Nanobody design against a putative pterin-4-alpha-carbinolamine dehydratase

Target, a putative pterin-4-alpha-carbinolamine dehydratase (possibly one domain of it): MSHKLTGSARETALAGLPGWTDVPGRNAMTKSFKFADFNAAFGFMTRVALAAEKANHHPEWFNVYNRVEVILSTHDSGGVTDKDIALAQFMESVSGG

Starting nanobody binder, numbered sequentially along the chain: QVQLVESGGGLVQAGGSLRLSCAASGFTVSEATMGWYRQAPGKEREFVAAILGIIGSIYYADSVKGRFTISRDNAKNTVYLQMNSLKPEDTAVYYCAVKLYDDPGGKYAKEYWGQGTQVTVSS

Here is the predicted structure of the unmutated complex.
Amino acid sequence: MSHKLTGSARETALAGLPGWTDVPGRNAMTKSFKFADFNAAFGFMTRVALAAEKANHHPEWFNVYNRVEVILSTHDSGGVTDKDIALAQFMESVSGG
Amino acid sequence: QVQLVESGGGLVQAGGSLRLSCAASGFTVSEATMGWYRQAPGKEREFVAAILGIIGSIYYADSVKGRFTISRDNAKNTVYLQMNSLKPEDTAVYYCAVKLYDDPGGKYAKEYWGQGTQVTVSS
């Protein structure tokens, strides 16, 4: 039911998400997170995983030690939707703590 | 100081190959999102290929899929674009670019560009 964000709606949504950028060549958004150590990175991923499962909307992501690289897109819609924006906003809310 | 220096351009016949290099300094290519873009005379700059961060996911423009390959050599801090089966339509100035999080807290991605290298494909 989510439809893709395009044009000014997409620009506005990304402007509210510092550090998130379009993936070149794909309708997706991405951010690299860096934490103090593995415990902080894994704690971030654990909190995000619970939120993702509750929303039934999950990130494409990769972790090496203190780094978490995230790609968000809504596969059924072929691109970035409000579901991706909401999950990115949640990631921002827990990435500092 | 971030620097990107492209090289490897030149004149080549249609069907030929060229390998472009983007030597980077001031950051580590294995941790950055890097891409190749091109601009033909009178046209807007267009995306060609990208390799993302530590994951290293690779994306191509539809017009170059199957013909171009992006790669990186972390030891040389260099990104490459192997261009095969070149067509006159590939004629352009090719630019290397990087997005970096160089502010405290990683809130803003900033783009840095090289000066470009000319590729001319004759028929």
């Amino acid at each position: 039911m989510s439809h893709k964000l395009t044009g000014s709606a997409r620009e506005t949504a990304l402007a509210g998400l510092p550090g998130w950028t379009d993936v070149p060549g794909r309708n997706a958004m991405t951010k690299s997170f860096k934490f103090a150590d593995f415990n902080a990175a894994f704690g971030f991923m654990t909190r995000v995983a619970l939120a993702a499962e509750k929303a039934n909307h999950h990130p494409e992501w990769f972790n090496v030690y203190n780094r978490v690289e995230v790609i968000l897109s809504t596969h059924d819609s072929g691109g970035v939707t409000d579901k991706d924006i909401a999950l990115a906003q949640f990631m921002e809310s827990v990435s500092g703590g | 100081q971030v620097q990107l220096v492209e090289s490897g351009g030149g004149l080549v016949q249609a069907g030929g190959s060229l390998r472009l290099s983007c030597a980077a300094s001031g950051f580590t290519v294995s941790e950055a999102t890097m891409g190749w873009y091109r601009q033909a005379p009178g046209k807007e700059r267009e995306f060609v290929a990208a390799i993302l961060g530590i994951i290293g996911s690779i994306y191509y423009a539809d017009s170059v899929k199957g013909r171009f390959t992006i790669s990186r050599d972390n030891a040389k801090n260099t990104v490459y674009l192997q261009m095969n089966s070149l067509k006159p339509e590939d004629t352009a100035v090719y630019y290397c670019a990087v997005k970096l999080y160089d502010d405290p807290g990683g809130k803003y991605a900033k783009e840095y560009w090289g000066q470009g290298t000319q590729v001319t494909v004759s028929s």

All structures and binding effects here are model predictions, and experiments might show something different.

1. With K99Y and G106Y in the binder's CDR3, the modelled interface deteriorates. The mutations replace a positive charge and a flexible glycine with aromatic rings. Neither the start nor the variant is placed reliably on the target, so contacts cannot explain the result. The start remains the best design so far.

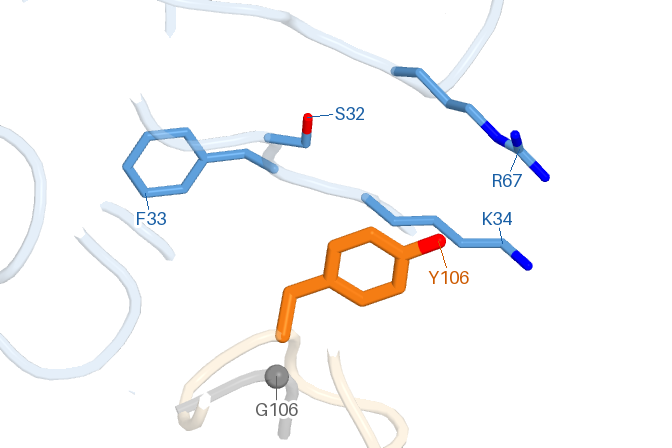
G106Y near target Ser32, Phe33, Lys34 and Arg67, with the old side chain in gray, the new one in orange and target residues in blue. In every panel, a dashed line is a polar contact in that particular model; the description keeps to bonds found in a majority of the models.

2. L52P and I54K go into CDR2, and the modelled interface deteriorates. Proline restricts the backbone and lysine puts a charge in place of a hydrophobic side chain, but the binding position is too uncertain to blame either. Both are dropped.

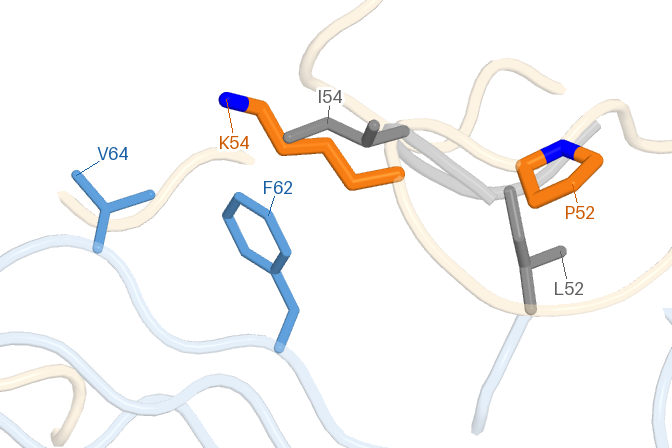
L52P and I54K near target Phe62 and Val64, with the old binder laid onto the new pose.

3. The CDR3 pair Y108N and A109S makes the modelled interface deteriorate. Both positions become more polar, and one loses its ring. There is still no dependable pose from which to read a cause, and the start is retained.

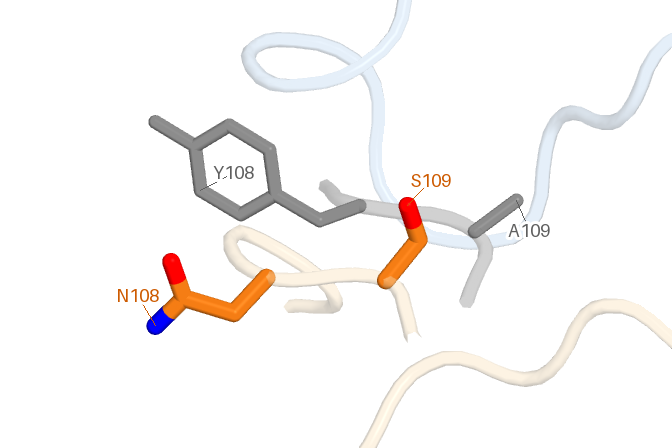
Y108N and A109S, with the old binder laid onto the new pose and no target residue close enough to draw.

4. Under Y59W, which enlarges an aromatic side chain in CDR2, the modelled interface deteriorates. The binder's placement stays unresolved, leaving the reason unknown. Binder Tyr59 is kept.

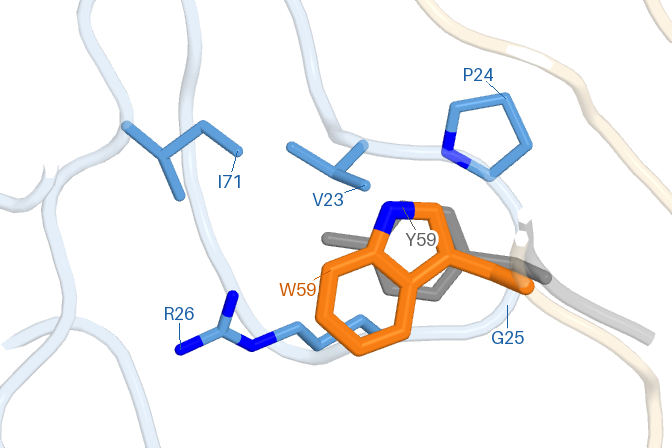
Y59W near target Val23, Pro24, Gly25, Arg26 and Ile71.

5. With T33I in CDR1, the modelled interface improves. The binder now takes a credible pose, with its Ile33 resting against Pro24 in a target loop. Isoleucine keeps threonine's branched shape but lacks the hydroxyl, which probably suits the nonpolar proline ring. This variant becomes the best design so far.

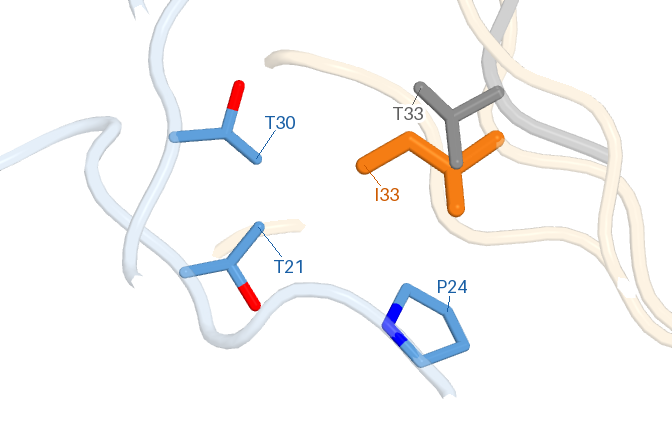
T33I near target Thr21, Pro24 and Thr30.

6. G53V and I54L change neighbouring CDR2 positions, and the modelled interface deteriorates. Binder Gly53 only grazes target Glu69, whereas Val53 hydrogen-bonds to it through the main chain. Binder Leu54 keeps the isoleucine's contacts with target Phe62, Arg67 and Glu69 and also reaches Val68. These apparent gains do not explain the outcome, and the pair is discarded.

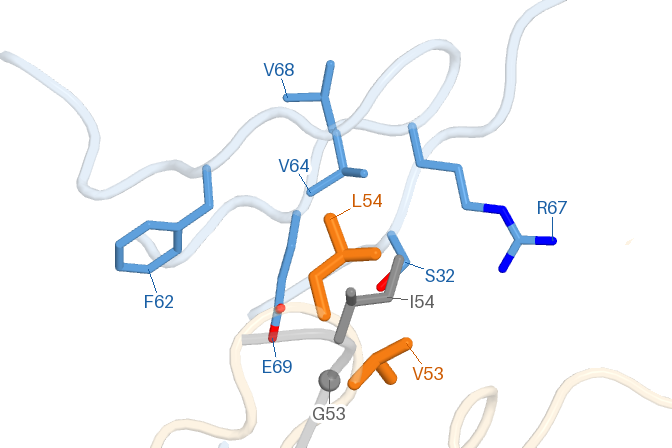
G53V and I54L near target Phe62, Arg67, Val68 and Glu69.

7. With Y59G in CDR2, the modelled interface deteriorates sharply. Binder Tyr59 lies against Val23 and Arg26 of the target loop, and without its side chain the pose is no longer reliable. The ring probably helps seat the binder on this loop, although a more flexible backbone could also contribute. The tyrosine stays.

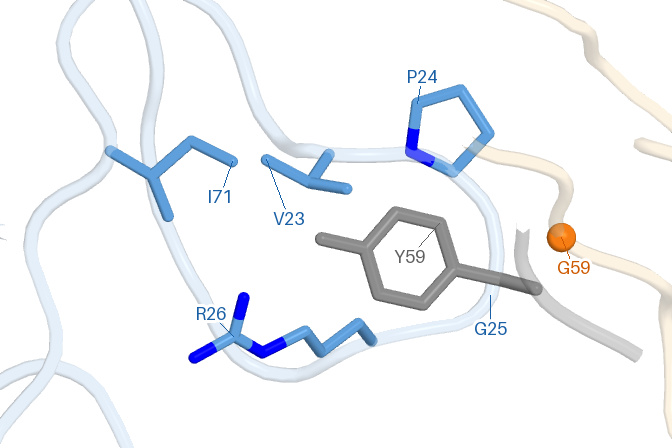
Y59G near target Val23, Pro24, Gly25 and Arg26.

8. A50F in CDR2 causes the modelled interface to deteriorate severely. Binder Ala50 sits against target Pro24, while the phenylalanine variant has no trustworthy placement. The likely reading is that a methyl group fits here and a ring crowds the loop. Alanine is retained.

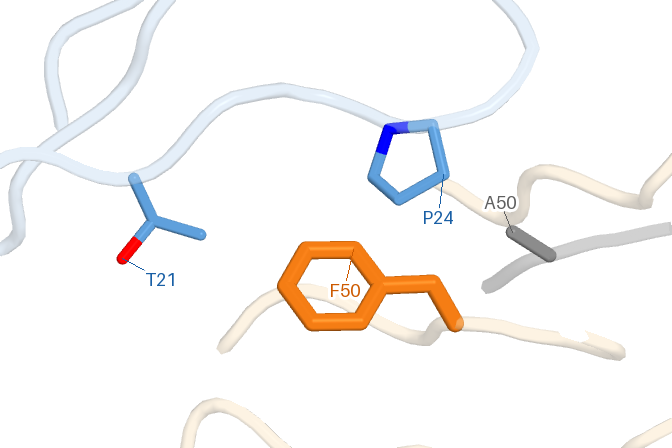
A50F near target Thr21 and Pro24.

9. After Y101M in CDR3, the modelled interface is essentially unchanged. Binder Tyr101 covers Thr30, Lys31 and Ser32 on a target strand, whereas methionine just brushes Gly19 in the target loop. Losing those strand contacts costs surprisingly little, suggesting that they are not essential. The mutation is not adopted.

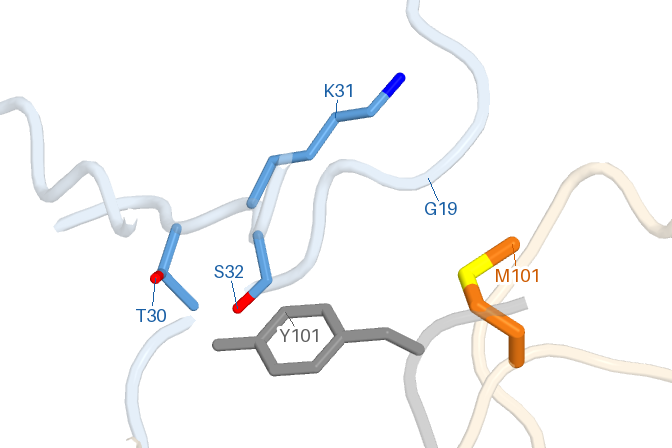
Y101M near target Gly19, Thr30, Lys31 and Ser32.

10. Y101W and G106S are combined in CDR3, and the modelled interface improves. Binder Trp101 keeps the tyrosine's strand contacts, extends to target Thr21 and hydrogen-bonds to the backbone of target Gly19. Binder Gly106 only skims target Pro18 and Gly19, while Ser106 hydrogen-bonds through its main chain to target Lys31 and also bonds to the backbone of target Ser32. Both new side chains can donate hydrogen bonds to exposed backbone, so either could be responsible. Both are carried forward.

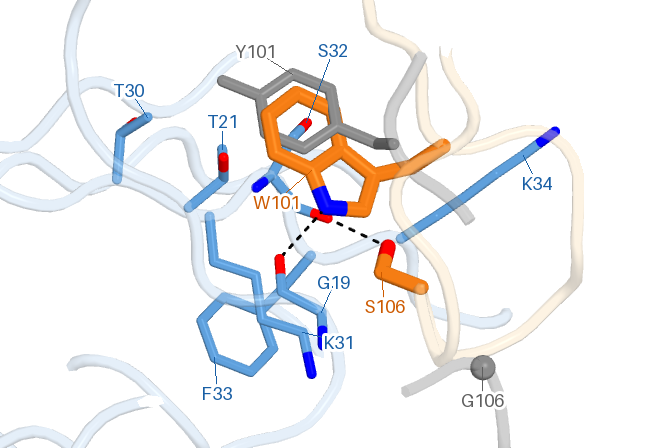
Y101W and G106S near target Gly19, Thr21, Thr30, Lys31 and Ser32.

11. With I55R in CDR2, the modelled interface improves. Binder Arg55 preserves the isoleucine's contact with target Phe62 and adds a main-chain hydrogen bond to target Glu69. Its long stem can cover an aromatic ring, and its charge may suit the nearby glutamate, though no salt bridge appears. Elsewhere, binder Lys99 gains a hydrogen bond to the backbone of target Asp22 and binder Trp101 loses its bond to target Gly19, so the benefit may not be purely local. Arg55 joins the best design so far.

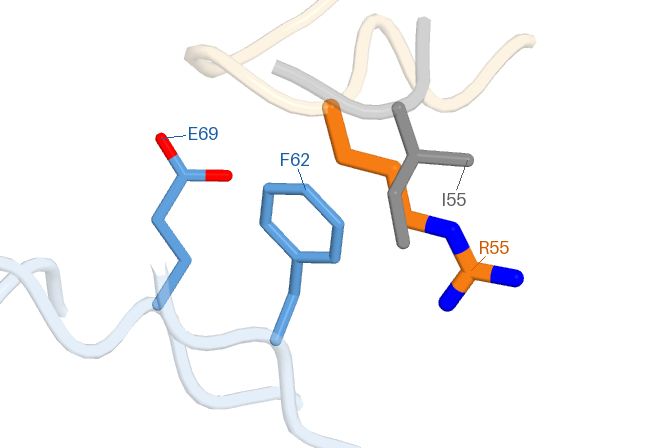
I55R near target Phe62 and Glu69.

12. Y59Q in CDR2 and K107V in CDR3 leave the modelled interface about the same. Binder Gln59 still meets target Arg26 but gives up the tyrosine's contact with Val23. Binder Lys107 lightly touches target Ala15, Pro18 and Gly19, whereas valine settles against the helix residue Ala15. A loss and a gain may cancel, or both may be minor. Neither mutation is kept.

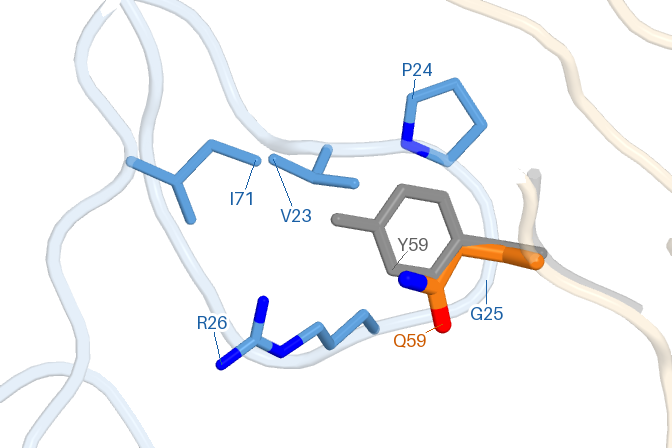
Y59Q near target Val23, Pro24, Gly25 and Arg26.

13. When G53Q and S57Y enter CDR2, the modelled interface deteriorates markedly. Binder Gln53 makes only faint contact with target Ser32 and Glu69, little more than glycine does. Binder Tyr57 leans on target Ile71, which serine merely grazes. Binder Lys99 loses its hydrogen bond to target Asp22, but the contacts do not clearly account for so large a decline. Both mutations are dropped.

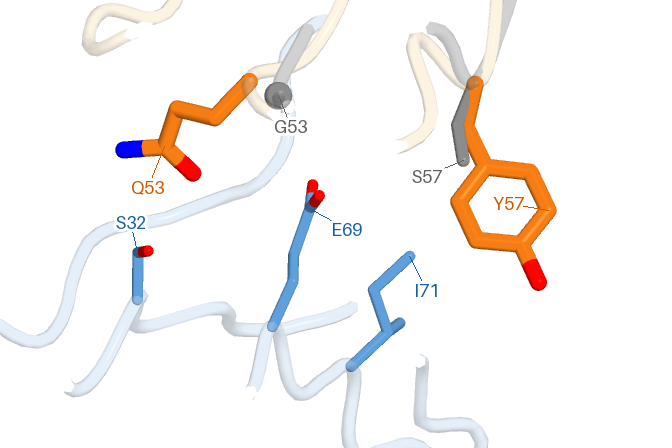
G53Q and S57Y near target Ser32, Glu69 and Ile71.

14. With E31Q in CDR1 and L52H in CDR2, the modelled interface deteriorates steeply. Binder Glu31 forms a salt bridge with target Arg67, while neutral glutamine keeps contact through a hydrogen bond. Binder Leu52 is in slight contact with target Val23 and Thr30, whereas histidine hydrogen-bonds to Thr30 and presses against Ile71. The bonds from binder Arg55 to target Glu69 and from binder Lys99 to target Asp22 disappear. Losing the charge pair is a plausible cause, but so is displacement by the histidine. The best design so far stands.

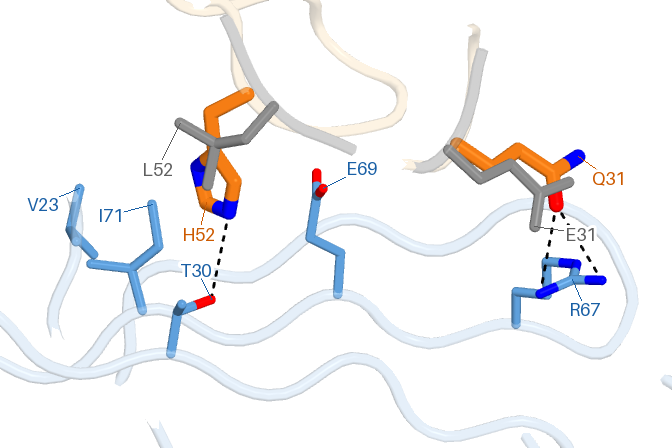
E31Q and L52H near target Val23, Thr30, Arg67 and Ile71.

15. K107R and A109I are made in CDR3, and the modelled interface improves. In place of lysine's glancing contacts, binder Arg107 lies against target Pro18 and shares a backbone-to-backbone hydrogen bond with Gly19. Binder Ile109 covers target Gly19 and Thr21, where alanine scarcely reaches Thr21. Binder Trp101 regains its bond to target Gly19, although binder Lys99 loses its bond to target Asp22. The larger side chains probably fit this loop more closely, but their contributions cannot be separated. Both are kept.

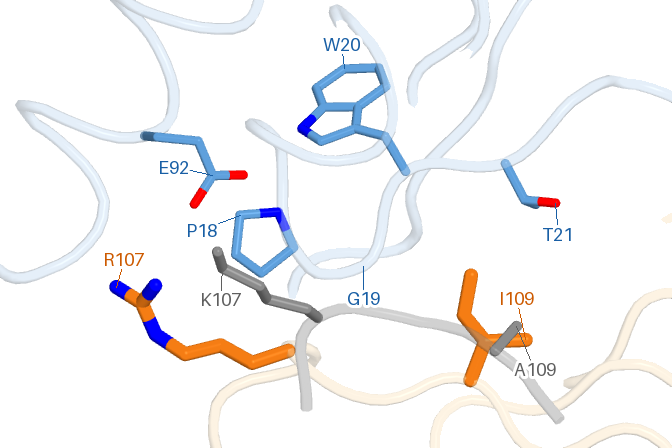
K107R and A109I near target Pro18, Gly19, Trp20 and Thr21, with the old binder laid onto the new pose.

16. Given G53W in CDR2 and Y108M in CDR3, the modelled interface improves. Where glycine hardly meets target Glu69, binder Trp53 spreads over target Thr30, Lys31, Ser32 and Glu69 and hydrogen-bonds to Thr30. Binder position 108 has no persistent target contact with either side chain. Binder Lys99 recovers its bond to target Asp22, while binder Ile54 trades packing against target Phe62 and Glu69 for Val64. A broad ring covering the strands is the likelier source of the gain, though it is not tested alone. This variant becomes the best design so far.

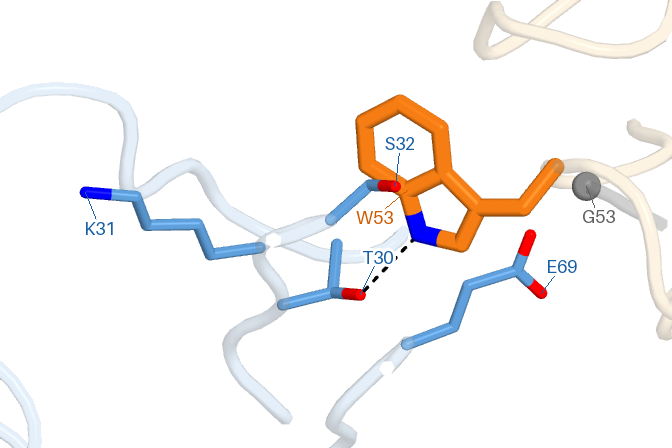
G53W near target Thr30, Lys31, Ser32 and Glu69.

17. With W53Y in CDR2 and K99R in CDR3, the modelled interface holds about level. Binder Tyr53 covers the same target residues as tryptophan without the hydrogen bond to Thr30. Binder Arg99 keeps lysine's hydrogen bonds to target Thr21 and the Asp22 backbone but no longer nestles against Thr21. This suggests that aromatic coverage at 53 and a long hydrogen-bond donor at 99 matter more than the exact residues. Trp53 and Lys99 remain.

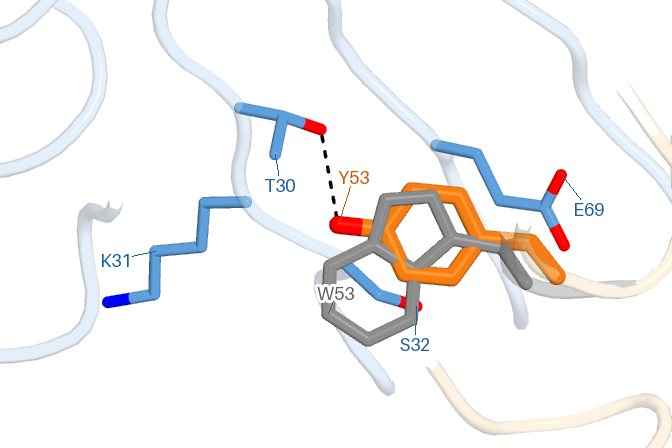
W53Y near target Thr30, Lys31, Ser32 and Glu69.

18. I54R and Y59S alter CDR2, and the modelled interface deteriorates. Binder Ile54 lies against target Val64 and Arg67. Arginine keeps the main-chain bond to target Glu69 but loses that packing and brings a positive charge close to Arg67. Binder Ser59 hydrogen-bonds to the backbone of target Pro24 but forfeits the tyrosine's packing against Val23 and Arg26 and its bond to Arg26. Charge repulsion and lost coverage could both contribute, and neither mutation is adopted.

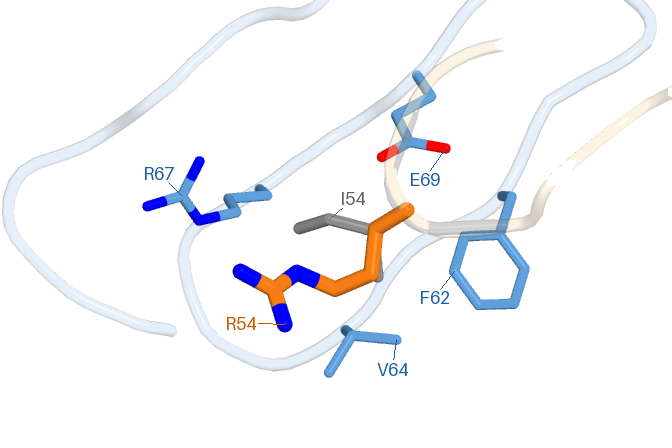
I54R near target Phe62, Val64, Arg67 and Glu69.

The best design overall is variant 16, which carries T33I, G53W, I55R, Y101W, G106S, K107R, Y108M and A109I. Its modelled interface is confidently placed and far better than that of the start.

Final sequence: QVQLVESGGGLVQAGGSLRLSCAASGFTVSEAIMGWYRQAPGKEREFVAAILWIRGSIYYADSVKGRFTISRDNAKNTVYLQMNSLKPEDTAVYYCAVKLWDDPGSRMIKEYWGQGTQVTVSS

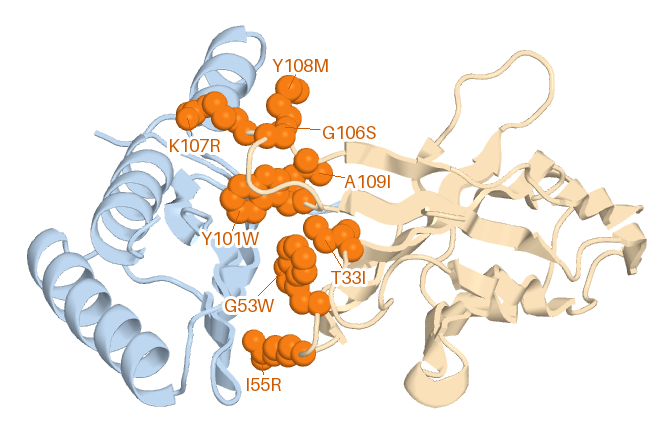
The final complex, with the target in pale blue, the binder in pale orange and side chains that differ from the start as orange spheres.

Around target Val23 to Arg26, the predictions favor a close, largely nonpolar fit. Binder Ile33, framework Phe47 and a small Ala50 surround target Pro24, while binder Leu52 meets target Val23 and binder Tyr59 covers target Val23 and Arg26. Along target Pro18 to Asp22, they favor large side chains and hydrogen bonds to the loop's backbone, together supplied by binder Lys99, Trp101, Arg107 and Ile109.

On the target's strands, the predictions favor an aromatic ring at binder position 53 over target Thr30 to Ser32, and binder Arg55 against target Phe62. The main chain of binder residues 54 and 55 bonds to target Glu69, while target Arg67 is met by the binder's acidic Glu31 and hydrophobic Ile54. Of the retained mutations, only T33I and I55R are tested alone.

The clearest things to avoid in these models are a bulky ring at binder position 50 and removal of the side chain at 59. Paired mutations also argue, less directly, against neutralizing binder Glu31, putting proline or histidine at 52, or placing a positive charge at 54 beside target Arg67.